Binding a Helical Hairpin to a Bacterial IMP Dehydrogenase Fragment

Target, inosine 5-monophosphate dehydrogenase from Planctomycetes bacterium Pan216 (possibly one domain of it): MLACPACGAENMLGAEECEACGYDLTDLSRPESASSFERSFQDKPVRCLRDHPALTVLANQSVRDVLGLLMQRDEGCAVIVDDQGKAIGVFSERDALMQVADEEEDILDRPVGELMTTEPVTVEADAPIAFALHQMDLGGYRHLPCVDEKGIPVSMVSVRDIVTFVGHRFLEGEAPA
Starting binder, a minibinder of 66 residues: MREFVEKFLEYHEKQLKEMKRLLRAMSGSDDPFVIRVVRALEKLVREWEELLEDAEERLRRRRRRR

Backbone model:
Amino acid sequence: MLACPACGAENMLGAEECEACGYDLTDLSRPESASSFERSFQDKPVRCLRDHPALTVLANQSVRDVLGLLMQRDEGCAVIVDDQGKAIGVFSERDALMQVADEEEDILDRPVGELMTTEPVTVEADAPIAFALHQMDLGGYRHLPCVDEKGIPVSMVSVRDIVTFVGHRFLEGEAPA
Amino acid sequence: MREFVEKFLEYHEKQLKEMKRLLRAMSGSDDPFVIRVVRALEKLVREWEELLEDAEERLRRRRRRR
Repeated sequence: MLACPACGAENMLGAEECEACGYDLTDLSRPESASSFERSFQDKPVRCLRDHPALTVLANQSVRDVLGLLMQRDEGCAVIVDDQGKAIGVFSERDALMQVADEEEDILDRPVGELMTTEPVTVEADAPIAFALHQMDLGGYRHLPCVDEKGIPVSMVSVRDIVTFVGHRFLEGEAPA
Repeated sequence: MREFVEKFLEYHEKQLKEMKRLLRAMSGSDDPFVIRVVRALEKLVREWEELLEDAEERLRRRRRRR
């Protein structure tokens, strides 16, 4: 039996897809792929992608200030929190590009809470990177906040984070050219 | 407003360049997980290219109106 890394469902050894969620199992049910270095990335927990907490902001902060923070800290997404520190929304670089391109000049002075995505899908910090990427594929998300049991953001995972992590290690660790 | 938007666009042009470098480096891999990462990156690159081009065109139109 082989547990699906994306959803945890058990599958027969040799299965090509997870019966429950459709995750591609061919790599897991067959001998090693092209490189054991590449295979080892999918099992690492999402907390490995970053060593600092998620960027958090308040809903009444201006879009301008939030975009400045995103650039300053090289973050792709901010988590909007309430007075108790609980995640209530997200605002991403993608949201910013779409809004700035389409909106009039005063959009930058609006509170970010007016433009945020509410009720974001989240992931656990211990989740495998493969699981997070699969969830983003399923939902079309570019970012998933990691929250604790109280709903307080502790980290973030994004497509860009995964790509950067894998890409840098791919370039550094590849023994043959 | 316009100066901030230009700085924002320049920042994202720089990020797009880095993502394209990573895309090219990983595109030859046969590993199923890397293939998934490449597909996600291709979508991201396409989306950013489209959004940046549209934003730059809108900025040029605003200059001409003034």

The enzyme family catalyzes a key step in making guanine nucleotides. Nothing here was measured in a laboratory: the structures are computed models, and each effect is called from how a structure prediction model scores the interface.

The binder has two helices joined by a short loop, and both helices face the target. Near the start of helix 1, F4 and F8 sit among the target's L67, M71 and neighboring nonpolar residues. Farther along, L22 meets the target's V163 and G167, while M26 meets V166, G167 and F170. Just after the loop, F33 rests against the target's F41, Q42, A130 and L133. Helix 2 then runs past a charged stretch, where E47 forms salt bridges with the target's R94 and R142. Near its end, R58 pairs with the target's D102, and R62 hydrogen-bonds to the backbone of E103. The site therefore mixes greasy patches with both positive and negative charge. Each variant below is compared with the baseline, the best design so far, which at first is the starting binder.

1. The first variant carries F33R/R36K, both near the start of helix 2. By the score it is level with the baseline, which stays in place. F33 had lain against the target's F41, Q42, A130 and L133. R33 gives up those contacts and turns to D27 and E38, forming a salt bridge with E38, though the target's R30 is also close. K36, like R36, makes only marginal contact. Perhaps the new charge pairing offsets the lost nonpolar contact, but the two mutations are not separated.

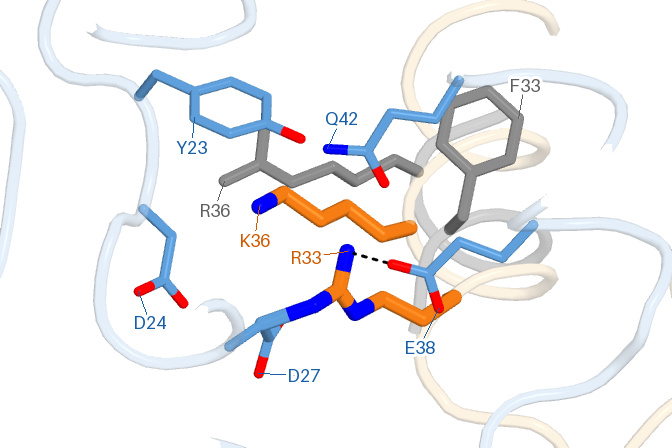
F33R/R36K with the old side chains in gray, the new ones in orange and the target's residues, including D24, D27, E38 and Q42, in blue. Here and below, any dashes link polar atoms that lie close in one sampled model; the description keeps to bonds found in a majority of the models.

2. The next variant is L44V/E47M, in the middle of helix 2. It is inferior by the score, and the baseline is kept. V44 still touches the target's R142 and adds V159. M47 stays against R94 and R142, but an uncharged side chain cannot keep the salt bridges that E47 made with both arginines. That loss is a likely contributor, although the smaller residue at 44 may matter too.

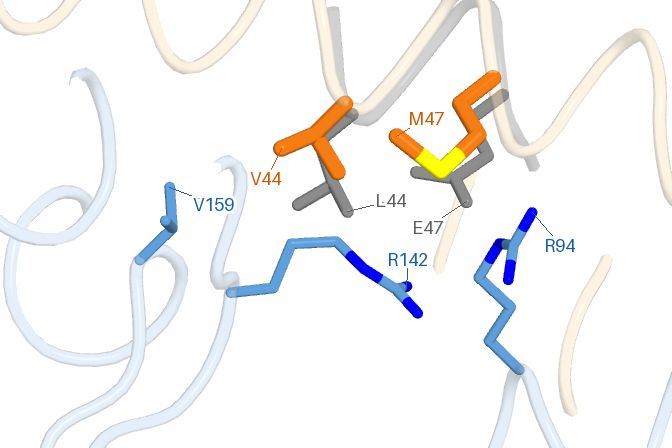
L44V/E47M beside the target's R94, R142 and V159.

3. R36W puts a large aromatic side chain where R36 had only light contact with the target. The modelled interface neither improves nor deteriorates, so the mutation is not carried forward. W36 now lies against the target's L133, and nearby F33 reaches F37. In exchange, V37 loses V163 and L44 loses R142. The likeliest reading is that gains and losses roughly cancel.

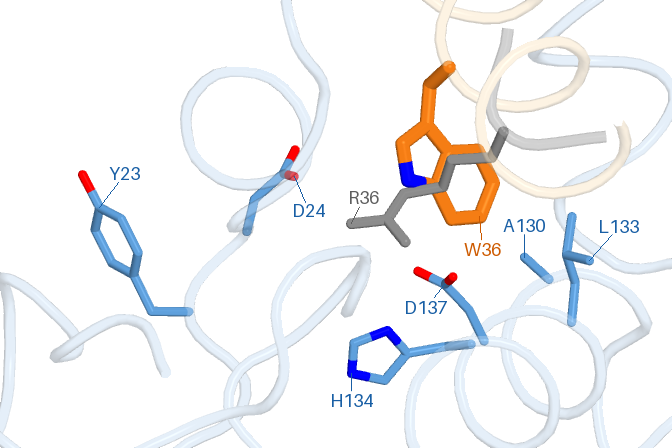
R36W among the target's Y23, D24, L133, H134 and D137.

4. Four mutations come together in Y11R/D31N/A40L/L51I. Computed binding is essentially unchanged, and the baseline stands. Y11 had touched the target's M71 and hydrogen-bonded to D74; R11 instead forms salt bridges with D74 and E93. N31 replaces an aspartate that sat close to the target's E38, a like charge, and now hydrogen-bonds to E38. L40 reaches V159, while I51 exchanges L97 for R94. At the binder's first residue, M1 shifts from L108 to L67, V100 and A101. With so many changes, no single effect can be read out.

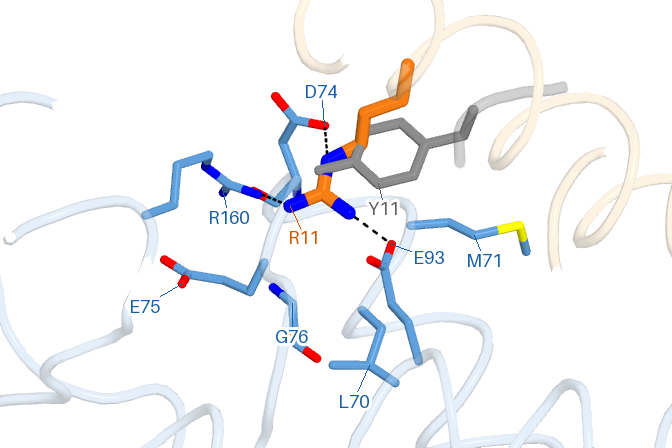
Y11R near the target's M71, D74, E75, E93 and R160.

5. L51E places an acid on helix 2, one turn beyond E47. This variant is expected to be a stronger binder than the baseline and replaces it. L51 had rested against the target's L97; E51 lies against R94 and forms salt bridges with both R94 and R142. Since this is a single mutation, the gain belongs to it. The probable reason is charge: an acid suits a spot beside two target arginines better than a nonpolar side chain does.

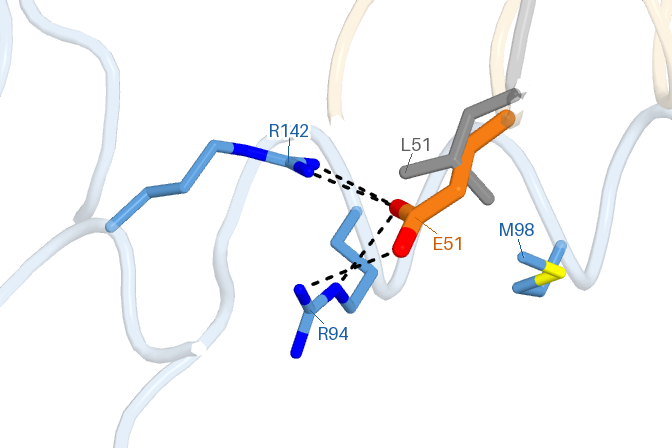
L51E facing the target's R94, M98 and R142.

6. R36Y returns to the position on helix 2 already tried as lysine and tryptophan. By the score the variant matches the baseline, which does not change. R36 had no lasting contact with the target, whereas Y36 settles against Y23. Elsewhere, D31 gains a hydrogen bond to the target's S35 and A40 touches L133. These additions bring no predicted benefit, which suggests that position 36 lies at the margin of the interface.

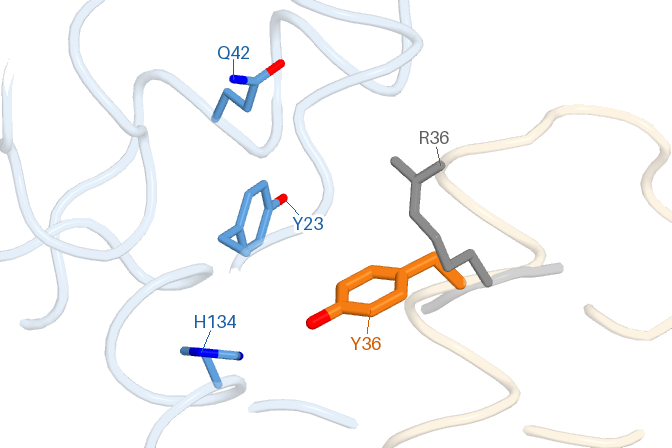
R36Y with the target's Y23, Q42 and H134.

7. Q15N shortens a polar side chain on helix 1 while keeping its amide. Computed binding goes up, and N15 joins the baseline. Q15 already hydrogen-bonded to the target's R160; N15 keeps that bond and also lies against the same arginine. V5, near the start of the helix, loses its contact with V100. A closer fit of the shorter side chain against R160 may be the reason, though the change in contacts is small.

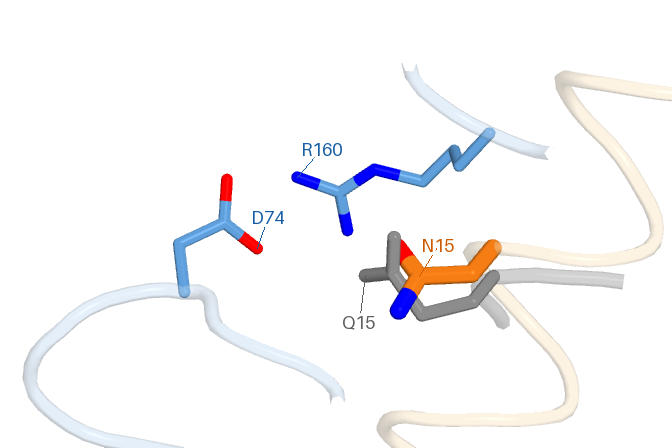
Q15N beside the target's D74 and R160.

8. V45T/R62A changes two positions on helix 2. The variant is expected to be a weaker binder, so neither mutation is kept. Position 45 has only a faint contact with the target's V159 before and after. At 62, the arginine's hydrogen bond to the backbone of E103 disappears, and A62 merely touches that residue. The loss of this polar contact is the more visible change and a plausible cause, but the pair was not tested separately.

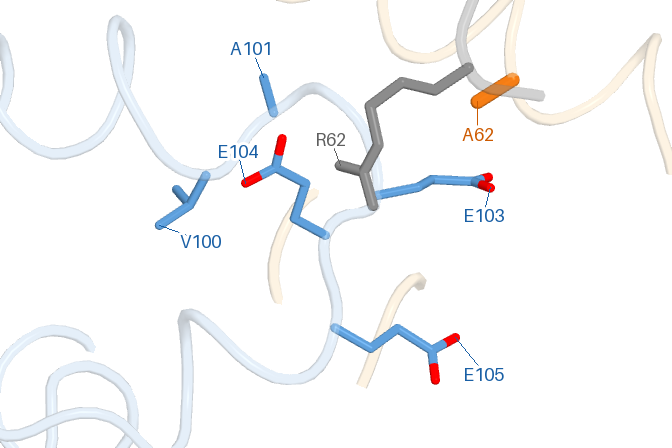
R62A near the target's V100, A101, E103, E104 and E105.

9. M1S/R2L/A40R/W48L spans both helices. It is superior by the score and becomes the new baseline. S1 gives up the contacts M1 had with the target's E105 and L108, and L2, like R2, has no lasting contact. On helix 2, A40 had touched L133; R40 instead forms a salt bridge with D137. L48 keeps the contacts W48 made with E93 and R142. The new opposite-charge pair at 40 is the clearest gain, but the improvement belongs to the set.

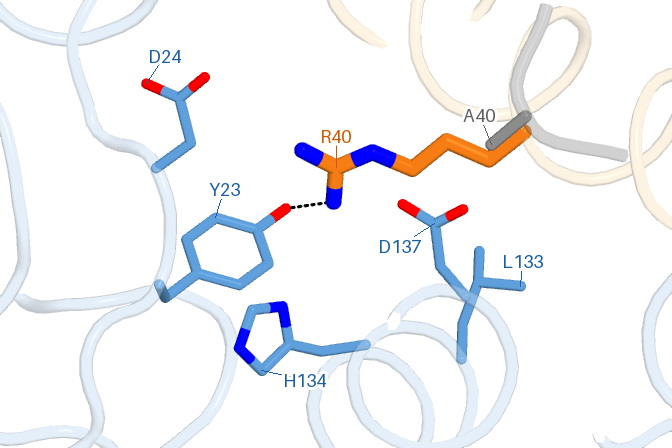
A40R near the target's Y23, D24, L133, H134 and D137.

10. H12K puts a full positive charge on helix 1, opposite the target's E93. The variant is inferior by the score, and H12 stays. H12 had both touched E93 and hydrogen-bonded to it; K12 touches it and forms a salt bridge. On charge alone this might look favorable. Y11 loses its hydrogen bond to the backbone of E75, and M19 loses V163, but the contacts do not clearly explain the drop.

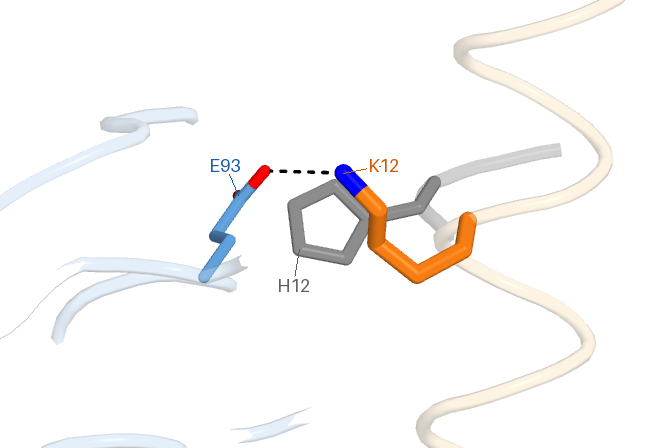
H12K opposite the target's E93.

11. L22Q/M26A alters the later part of helix 1. The modelled interface improves, and both mutations enter the baseline. Q22 keeps the contact L22 had with the target's V163 and adds L171. A26 is much smaller than M26 and touches only F170, where the methionine also reached V166 and G167. Contact count alone would not predict this result. A small residue may simply fit better at 26, but the two mutations share the credit.

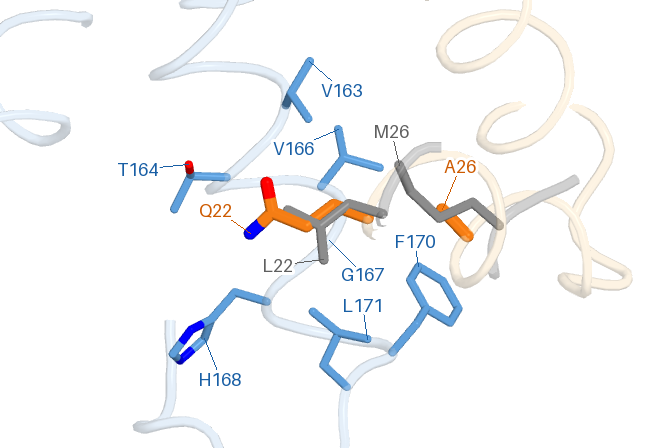
L22Q/M26A by the target's V163, V166, G167, F170 and L171.

12. R21N/Q22I/S29N/L48Y combines three changes on or just after helix 1 with one on helix 2. It scores on a par with the baseline, which is retained. I22 touches the same target residues as Q22, V163 and L171, and N29 stays against F170 as S29 did. Y48 adds L97 to the contacts with E93 and R142. Against that, Y11 loses its hydrogen bond to the backbone of E75, and R65 its salt bridge with E103. These opposing changes may balance.

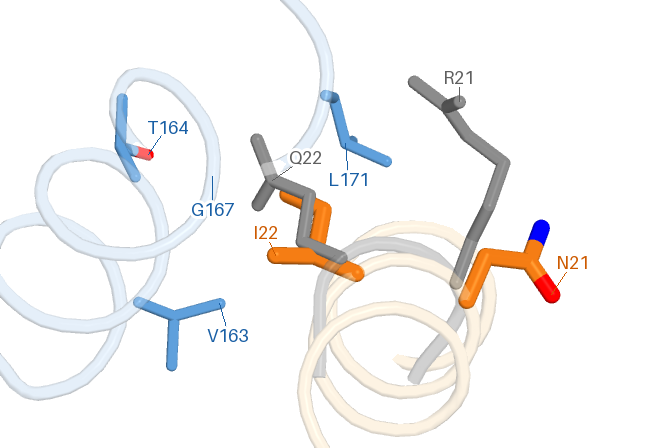
R21N/Q22I near the target's V163, T164, G167 and L171.

13. M19K/A26H/F33H/R62M changes two positions on each helix. Computed binding goes down sharply, and none of the four is kept. K19 retains R160 but loses the target's V163. H26 is larger than A26 and reaches V166 and G167 as well as F170. H33 hydrogen-bonds to D27 but loses F41 and Q42, and M62 lacks the arginine's hydrogen bond to the backbone of V100. Losing nonpolar and polar contacts together probably hurts, though the shares cannot be divided.

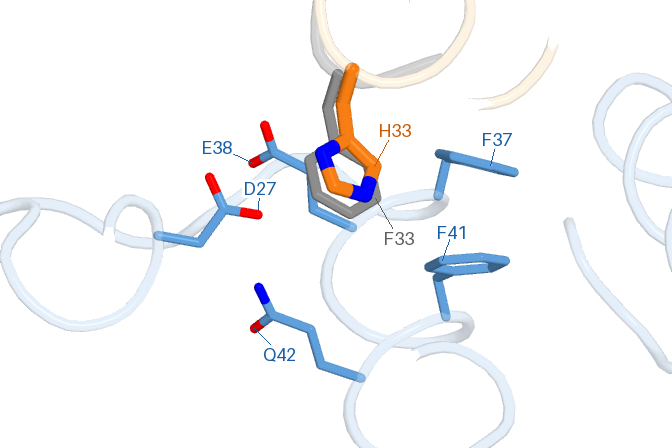
F33H beside the target's D27, F37, E38, F41 and Q42.

14. A25M/A55N enlarges one alanine on each helix. This variant is expected to be a weaker binder than the baseline, which remains. M25 still touches the target's L171, and N55 still touches L97 while adding A101. Yet F4 loses R64, Y11 loses its hydrogen bond to the backbone of E75, and L44 loses G140. One possible reading is that the added bulk disturbs the fit, with either position responsible.

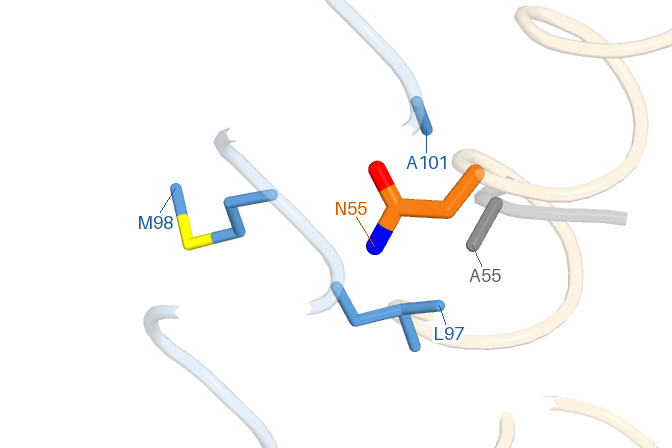
A55N near the target's L97, M98 and A101.

15. A26L/L44V makes position 26 larger and position 44 smaller. The modelled interface deteriorates greatly, so both original residues stay. L26 gains the target's V166, G167 and L171 beside F170, while V44 exchanges M136 and G140 for R142 and keeps V159. Y11 and D31 lose their hydrogen bonds to E75 and S35. The extra contacts at 26 clearly do not rescue the variant; an unfavorable change in size at one or both positions is a reasonable inference.

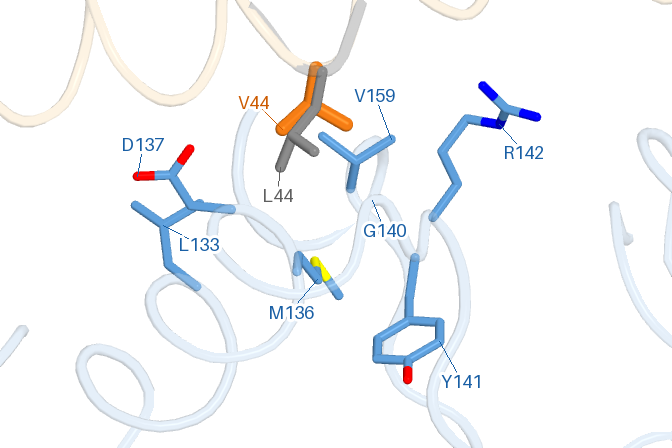
L44V among the target's M136, G140, R142 and V159.

16. K43R exchanges one positive side chain for another on helix 2. By the score the two are equivalent, and K43 is retained. K43 had no lasting contact with the target, whereas R43 forms a salt bridge with D137. R40 already pairs with that aspartate, so a second arginine may add little. A55 also loses its contact with L97.

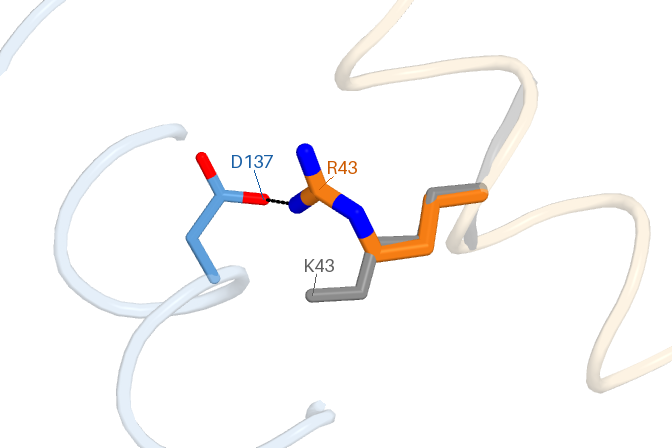
K43R by the target's D137.

17. L52V trims a nonpolar side chain on helix 2. Computed binding holds steady, and L52 remains. L52 only grazed the target's L97; V52 rests against it more firmly, and F8 gains the same leucine while A55 loses it. The contact is largely passed between neighbors, which fits the lack of change.

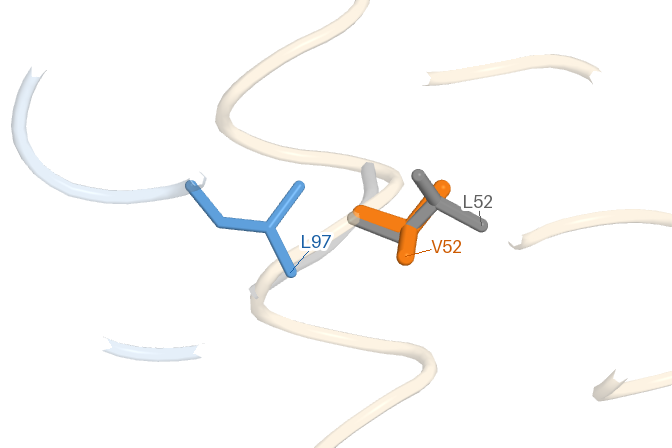
L52V next to the target's L97.

The overall best is the variant from trial 11, which carries M1S, R2L, Q15N, L22Q, M26A, A40R, W48L and L51E. It is far superior to the starting binder by the score, and its modelled interface is a confident one.

Final binder: SLEFVEKFLEYHEKNLKEMKRQLRAASGSDDPFVIRVVRRLEKLVRELEEELEDAEERLRRRRRRR

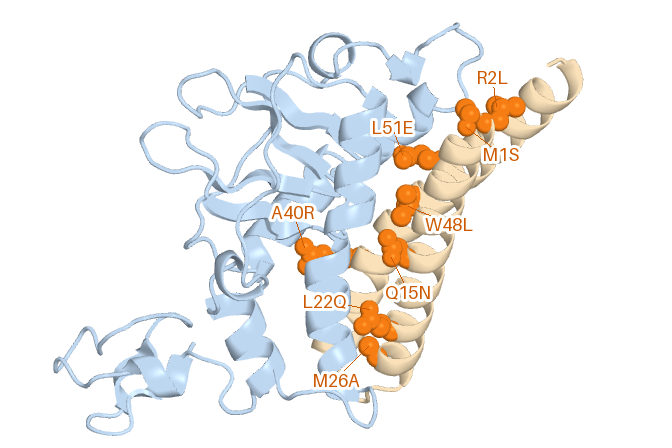
The whole final complex, with the target in pale blue, the binder in pale orange and the side chains that differ from the start as orange spheres.

What does this target want from a binder? The predictions most clearly favor an acid at 51, facing the target's R94 and R142, and asparagine at 15, beside R160; each was tested alone. E47 also pairs with R94, and its replacement by methionine was part of a weaker variant. Arginine at 40, opposite D137, came with a gain, but in company.

Helix 1 calls for histidine rather than lysine at 12. Position 26 seems to prefer alanine: the larger methionine, histidine and leucine all sat on the weaker side of their comparisons, though always alongside other changes. Leucine at 44 and arginine at 62 look worth keeping, since each was replaced only in variants that lost ground. F4 and F8 fill the greasy patch around L67 and M71 throughout, but were never varied. F33 is less certain, as arginine there was tolerated and histidine appeared in a much weaker set.

Positions 36, 43 and 52 tolerate the changes tried, so they offer little leverage. The predictions advise against removing acids that face R94 and R142, adding bulk at 26, and judging a mutation by its number of contacts alone.